Q: The target is an SRPBCC family protein with this sequence: MSDIIISDKQLSSSAYSAIINLPIEQVDIAEWLFNLPEAEYQRCCPPDHISAGSTTTDDGTRMSINVEMIGKTLMVQHYVAEVATSSLCRMVSTSDAFTPNGRTRVQVIWTLSVKKIDENTCEYTNSVVAHPTQEFLDFIAEHGTPFEEAAEARQRDGGNHNGRETPLFAASIERRARARQQAKAA

The starting minibinder, 63 residues long, is: MYVDLWDIVEELDDEDAAYKYYSIIRKLKQRGDVRADDGRIYIDAESEEEAEEFVRETLEELR

This is the structural model for those sequences.
Amino acid sequence: MSDIIISDKQLSSSAYSAIINLPIEQVDIAEWLFNLPEAEYQRCCPPDHISAGSTTTDDGTRMSINVEMIGKTLMVQHYVAEVATSSLCRMVSTSDAFTPNGRTRVQVIWTLSVKKIDENTCEYTNSVVAHPTQEFLDFIAEHGTPFEEAAEARQRDGGNHNGRETPLFAASIERRARARQQAKAA
Amino acid sequence: MYVDLWDIVEELDDEDAAYKYYSIIRKLKQRGDVRADDGRIYIDAESEEEAEEFVRETLEELR
């Protein structure tokens, strides 16, 4: 059954930024994400980050996979990349959400970007936007949760998670970029 | 038939299966049993029971 996305309703929208102390030319967001080792993902927001990797869809598109906790919800995410460049990744998943009340599905749009600050620094931004599916709306109605209450909870739990992971992702990006530069110099 | 991989992982009631989700995908893809389409991961099996058996075997191999 195809998921119906209710894109004129927003569950959450968060964006957090961190500084990377490298020239923007040395940063490659797509290279970092699609080659991120699972153990490093797990270290980038313990204990929330559970599993991660990447694969290619049957039509050749990149997919970033992760399993993580957001608040009390386990999220299983299959992010299909609409854009995957050195300075921008925009990825969309219709994610399974496993809540204390049961399983449902939400759309999550994950956008990673970097922009130049000066010759030696750039700004990394981690943006997450979520929209309900019709299944999600039916789910919260079945459990008597008003949409505004569900959205407030998602915004709070998502923002807490995204705020904690963003500086750790930025540190990972910087560390891996430095390692790549050192390998070139050898 | 194509069976949704996470539906199988959920049904196994195995605490480690979530932590090994990507490892399961990688192993099954080496065998050619996996499709990544429409934002989902499917395994090709004759039944849900056979698909569950494939995942259980893969988890055993990952021990």

Where do they meet?

A: Mostly on the target's strands, where nonpolar Ile50, Met63, Ile65, Val67, Leu74, Val76 and Phe98 lie among polar residues such as Ser51, Thr55, Thr56 and His78. The target's charges here are Glu38 in a helix, Asp58 in a loop, and Asp96, Arg103 and Arg105. The binder meets this surface with its first two helices and its second and third strands. All the structures and outcomes here are computed predictions, untested by experiment.

Q: What's the verdict on Tyr22Ile, in the binder's second helix?

A: Unfavourable, with weaker predicted binding than the starting design. Tyr22 lies along the target's Ala52, Gly53 and Ser54, with hydrogen bonds involving backbone atoms at Ser51 and Ser54. Isoleucine rests against Ser51, Ala52, Gly53 and Ile65 but makes neither bond, and the binder's Ile25 cedes its Ile65 contact to Ile41. The new packing apparently fails to repay those losses. Tyr22 stays.

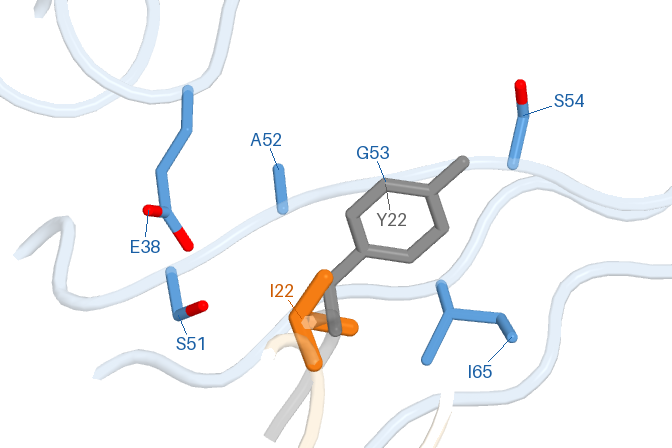
Tyr22Ile beside the target's Ser51 to Ser54 and Ile65, with the old side chain gray, the new one orange and target residues blue. These views use one predicted model apiece and draw its polar contacts as dashes; the text counts only contacts that most of the models share.

Q: Is it correct to say that Arg35Glu, in the binder's second strand, outperforms the best design so far?

A: No, predicted performance is on par. Arg35 leans on the target's Asp58 and forms a salt bridge with it. Glutamate puts two negative charges close together instead, and the binder's Ala36 loses a hydrogen bond to Asp58. That this costs so little suggests the salt bridge is dispensable. The mutation is not kept.

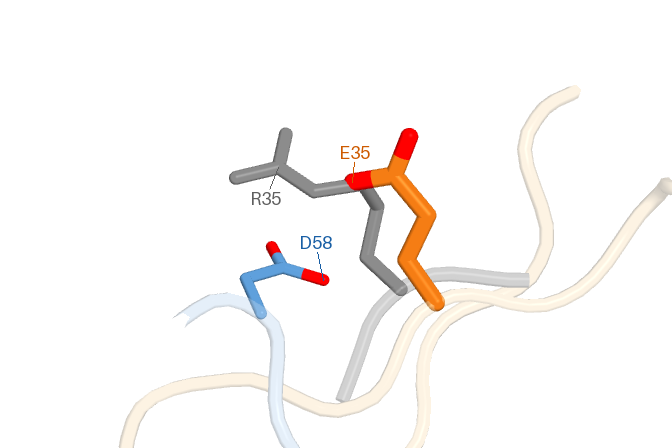
Arg35Glu next to the target's Asp58.

Q: Explain briefly how Ala18Tyr with Tyr19Leu, both in the second helix, changes binding.

A: The pair leaves predicted binding about as it is. Ala18 only grazes the target, whereas tyrosine reaches its Leu74. Leucine at 19 keeps the contact with the target's Ile50, and the binder's Trp6 picks up Val67. The extra nonpolar contact brings no net gain, so the starting design stands.

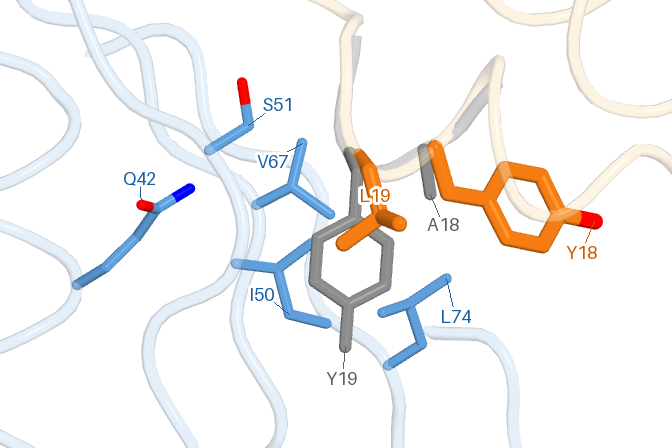
Ala18Tyr and Tyr19Leu near the target's Ile50, Ser51, Val67 and Leu74.

Q: How would Tyr22Gln, together with Ile41Ser in the third strand, change the interaction?

A: It would weaken it greatly, by prediction. Glutamine keeps tyrosine's hydrogen bonds to the target's Ser51 and Ser54. Ile41 only brushes the target's Met63 and His78, while serine hydrogen-bonds to His78. Farther off, the binder's Glu10 loses its packing on Phe98 and its salt bridge to Arg103. Replacing two bulky side chains with polar ones may unsettle the binder's fit, but the blame can't be divided. Both are dropped.

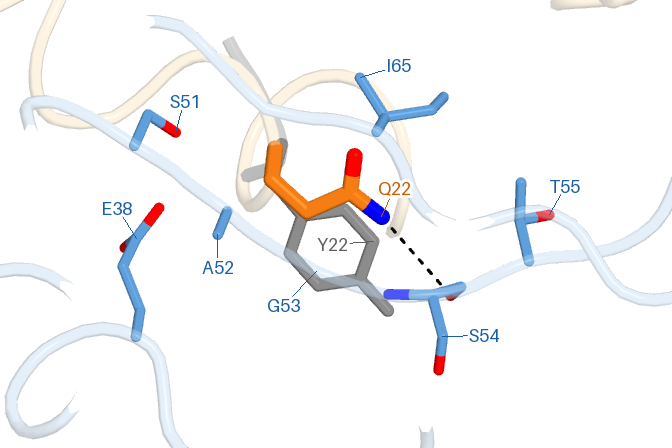
Tyr22Gln beside the target's Ser51 to Thr55 and Ile65.

Q: In terms of binding, is Tyr19Lys with Tyr22Pro an improvement or a regression?

A: A predicted improvement, and this mutant becomes the best design so far. Lysine has only a glancing contact with the target's Ile50, where Tyr19 packed. Proline gives up Tyr22's hydrogen bonds and settles against the target's Ser51, Ala52 and Ile65. New hydrogen bonds link the binder's Ala18 to Ser51, Lys29 to Thr56 and Gly39 to His78, though the binder's Arg40 loses its salt bridge to Asp96. Isoleucine at 22 touches much the same residues, so those contacts alone are no explanation. The helix may simply seat better, and neither mutation can be credited alone.

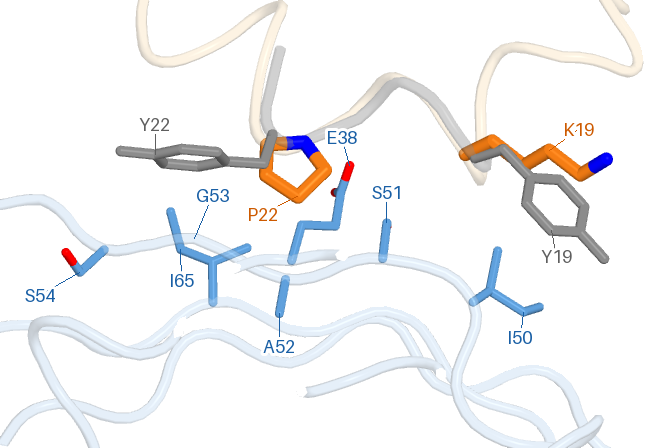
Tyr22Pro and Tyr19Lys near the target's Glu38, Ile50 to Ser54 and Ile65.

Q: What's the verdict on Glu10Leu, in the first helix, with Tyr21Phe, in the second?

A: Unfavourable: modelled binding is weaker. Leucine presses on the target's Phe98 and Arg103, where Glu10 only skimmed Phe98. Tyr21 covers the target's Ile65, Val67, Val76 and His78 and hydrogen-bonds to His78. Phenylalanine, lacking the hydroxyl, loses that bond and also the Val67 contact. The binder's Asp7 and Lys29 lose their links to Arg103 and the Thr56 backbone too. The missing hydroxyl is a plausible cause, but it isn't isolated. Neither mutation is kept.

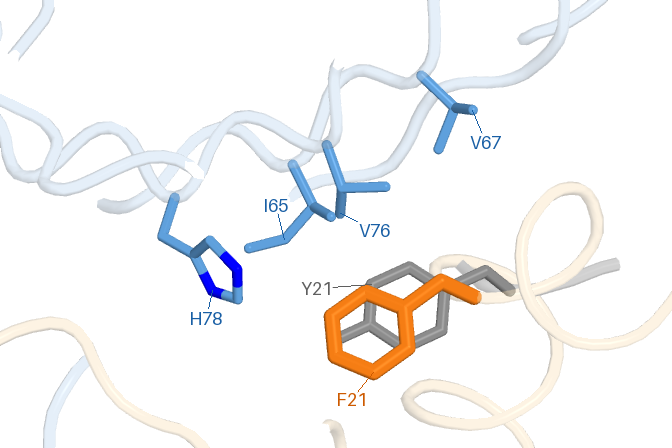
Tyr21Phe among the target's Ile65, Val67, Val76 and His78.

Q: Is it correct to say that Ala36Leu, in the second strand, outperforms the best design so far?

A: No, it is predicted to underperform. Ala36 sits against the target's Thr57 and hydrogen-bonds through its backbone to Asp58. Leucine preserves this and adds the target's Thr55 and Met63, but the binder's Ile41 loses Met63. Leucine may be too long for this spot. Alanine stays.

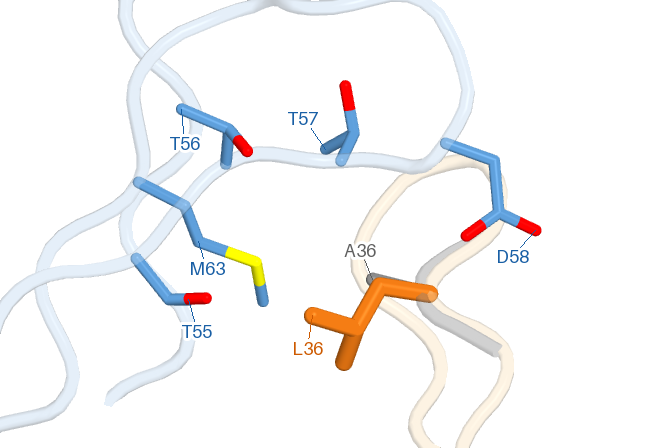
Ala36Leu beside the target's Thr55 to Asp58 and Met63.

Q: How does Glu10Trp change binding?

A: It leaves computed binding essentially alone. Tryptophan turns glutamate's faint touch on the target's Phe98 into real packing, while the binder's Gly39 loses its hydrogen bond to His78. Position 10 seems to tolerate a large ring without profiting from it, and Glu10 remains.

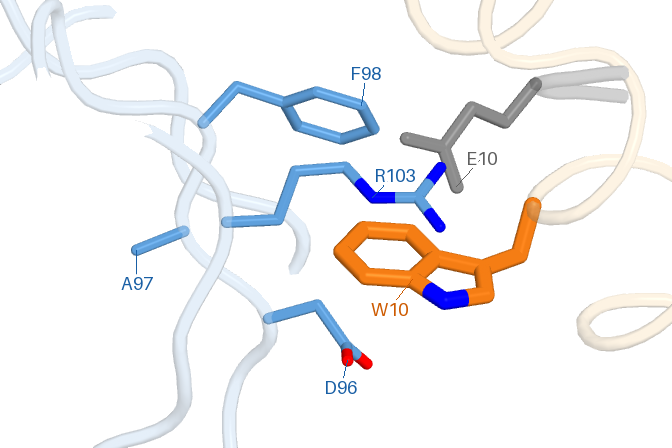
Glu10Trp near the target's Asp96, Phe98 and Arg103.

Q: How would Pro22Ser change the interaction?

A: It would be expected to weaken it. Serine gains hydrogen bonds to the target's Glu38, Ser51 and Ala52 but lacks proline's packing on Ser51 and Ile65, and the binder's Ala18 loses its bond to Ser51. Polar groups must shed water to pair up, so new hydrogen bonds need not pay. Proline's compact, rigid ring probably fits better, and it stays.

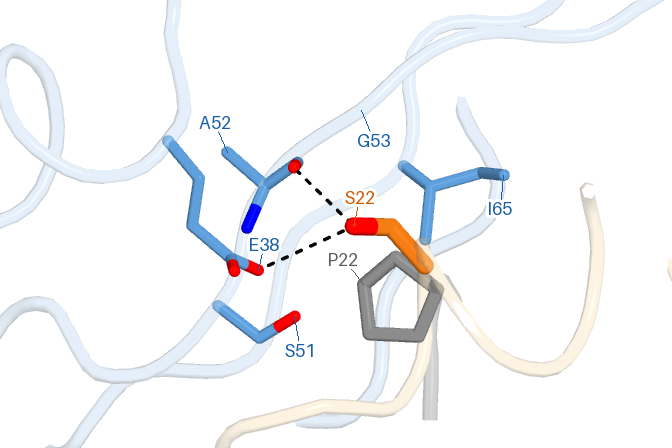
Pro22Ser near the target's Glu38, Ser51, Ala52 and Ile65.

Q: Is Asp7Ser, in the first helix, an improvement or a regression?

A: Neither; it is predicted to perform on par. Asp7 forms a salt bridge with the target's Arg103, while serine finds no lasting partner. The binder's Trp6 gains contact with Asp96, and Gly39 loses its bond to His78. This salt bridge also looks dispensable, though Asp7 is retained.

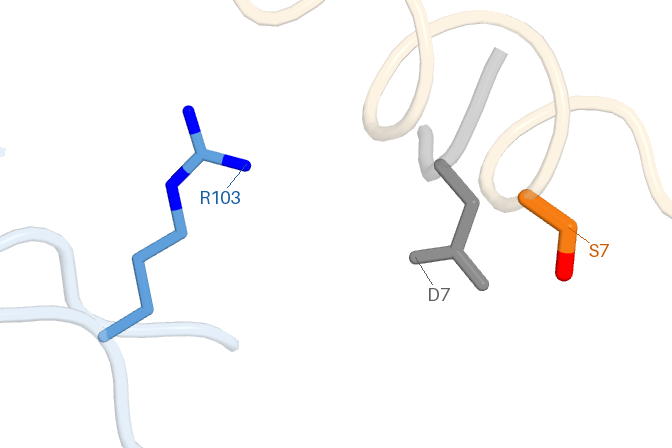
Asp7Ser next to the target's Arg103.

Q: What's the verdict on Tyr21Lys?

A: Very unfavourable, with far weaker predicted binding and a different pose. Tyrosine's packing on the target's Ile65, Val67, Val76 and His78 disappears, along with its hydrogen bond, and lysine pairs with the target's Glu38 instead. A charged, flexible chain suits that largely nonpolar patch poorly, so the ring probably anchors the binder. Tyr21 stays.

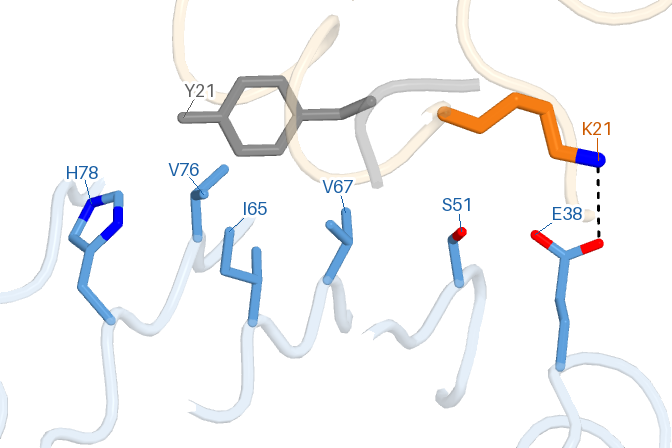
Tyr21Lys with the target's Glu38, Ile65, Val67, Val76 and His78.

Q: Is it correct to say that Trp6Leu, in the first helix, outperforms the best design so far?

A: Yes, it is predicted to, and the mutation is carried forward. Tryptophan contacts the target's Val76 and Phe98. Leucine keeps both and also nestles against Asp96 and Arg103. The binder's Arg40 regains its salt bridge with the target's Asp96, despite coming near Arg103. A smaller side chain that is still nonpolar may let the helix fit more snugly.

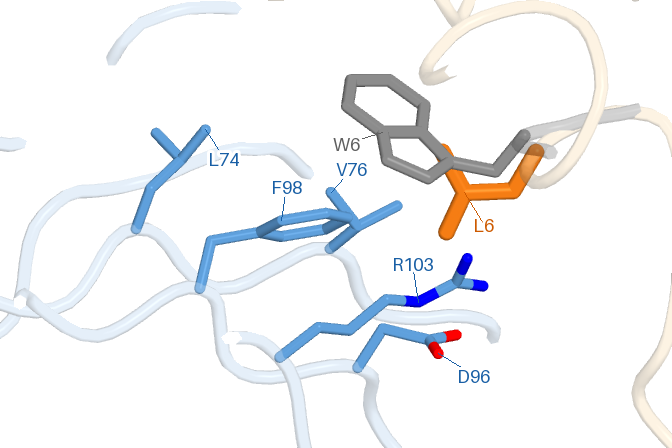
Trp6Leu among the target's Leu74, Val76, Asp96, Phe98 and Arg103.

Q: Briefly, how does Ala36Val change binding?

A: It leaves predicted binding about where it is. Valine keeps alanine's Thr57 contact and backbone bonds to Asp58, and adds the target's Thr56 and Met63. As with leucine, the binder's Ile41 loses Met63, so that loss alone can't explain leucine's result. Valine's shorter reach may be easier to accommodate. Ala36 stays.

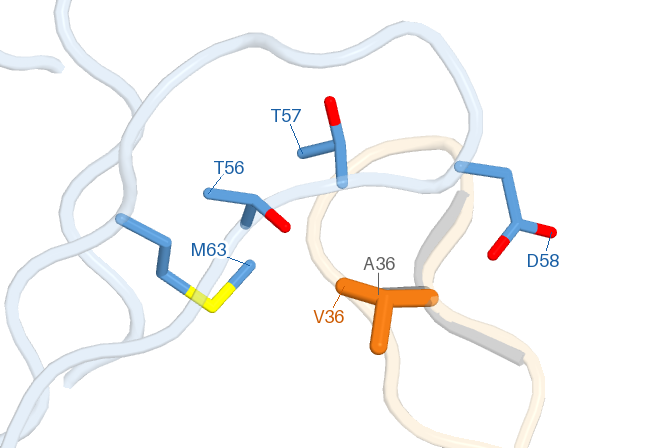
Ala36Val beside the target's Thr56, Thr57, Asp58 and Met63.

Q: How would Leu6Lys, with Gly39Ser in a binder loop, change the interaction?

A: It would weaken it sharply in the model, and the pose shifts. Lysine abandons leucine's contacts with the target's Val76, Phe98 and Arg103, lying by Asp96 and the like-charged Arg105. Serine keeps glycine's backbone bond to the target's His78 and adds hydrogen bonds to Thr94. The binder's Ala18 loses Ser51 and Leu74. Putting a charge on a nonpolar patch is a likely cause, though serine may share the blame. Both are discarded.

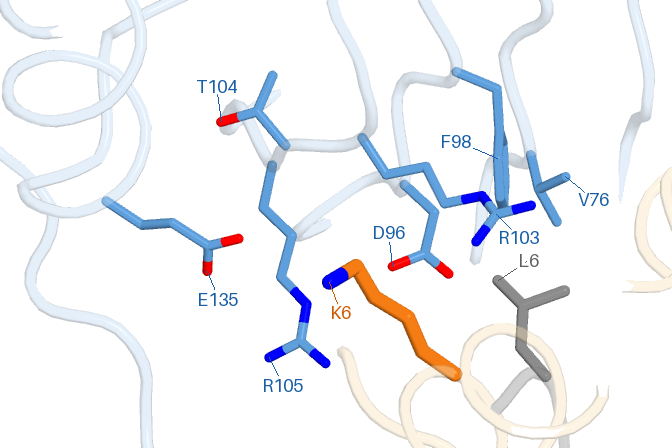
Leu6Lys near the target's Val76, Asp96, Phe98, Arg103 and Arg105.

Q: Is Lys29Asn, in the second helix, an improvement or a regression?

A: A large predicted regression. Lys29 hydrogen-bonds to the target's Thr55 and Thr56, including the Thr56 backbone. Asparagine may be too short to reach them, but the mutant can't be placed reliably on the target, so its contacts are unknown. Lys29 stays.

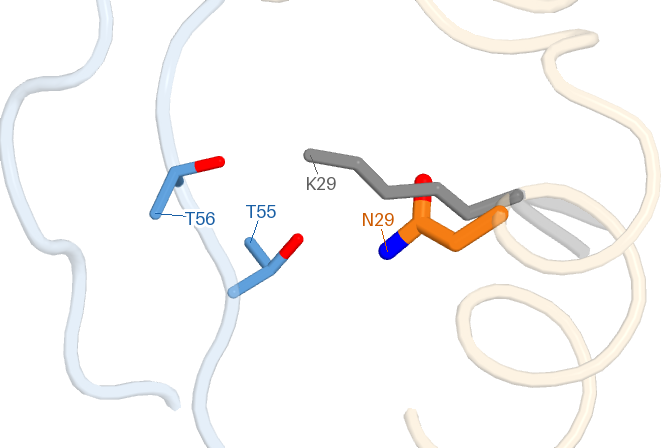
Lys29Asn, laid onto the earlier design's pose, near the target's Thr55 and Thr56.

Q: Which design comes out best overall?

A: The one carrying Trp6Leu, Tyr19Lys and Tyr22Pro. It is predicted to bind far better than the start, with a confidently modelled interface.

Its sequence is: MYVDLLDIVEELDDEDAAKKYPSIIRKLKQRGDVRADDGRIYIDAESEEEAEEFVRETLEELR

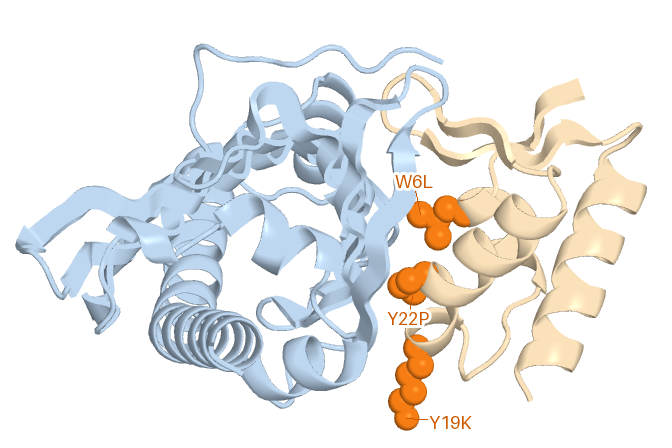
The final complex, with the target pale blue, the binder pale orange and side chains that differ from the start as orange spheres.

Q: What does this target want from a binder?

A: The predictions favour nonpolar cover for its strands, backed by well-placed hydrogen bonds. That means tyrosine at binder position 21, over the target's Ile65, Val67, Val76 and His78, and leucine at 6, against Val76 and Phe98. They favour proline at 22, introduced alongside Lys19, and a long hydrogen-bond donor, lysine, at 29 for the target's Thr55 and Thr56. Position 36 should stay small, alanine or valine, with its backbone bonded to the target's Asp58.

They disfavour lysine at 21 and probably at 6, serine or isoleucine at 22, asparagine at 29 and leucine at 36. The salt bridges from binder positions 7 and 35 appear to matter little, and extra bulk at 10 brings no predicted gain.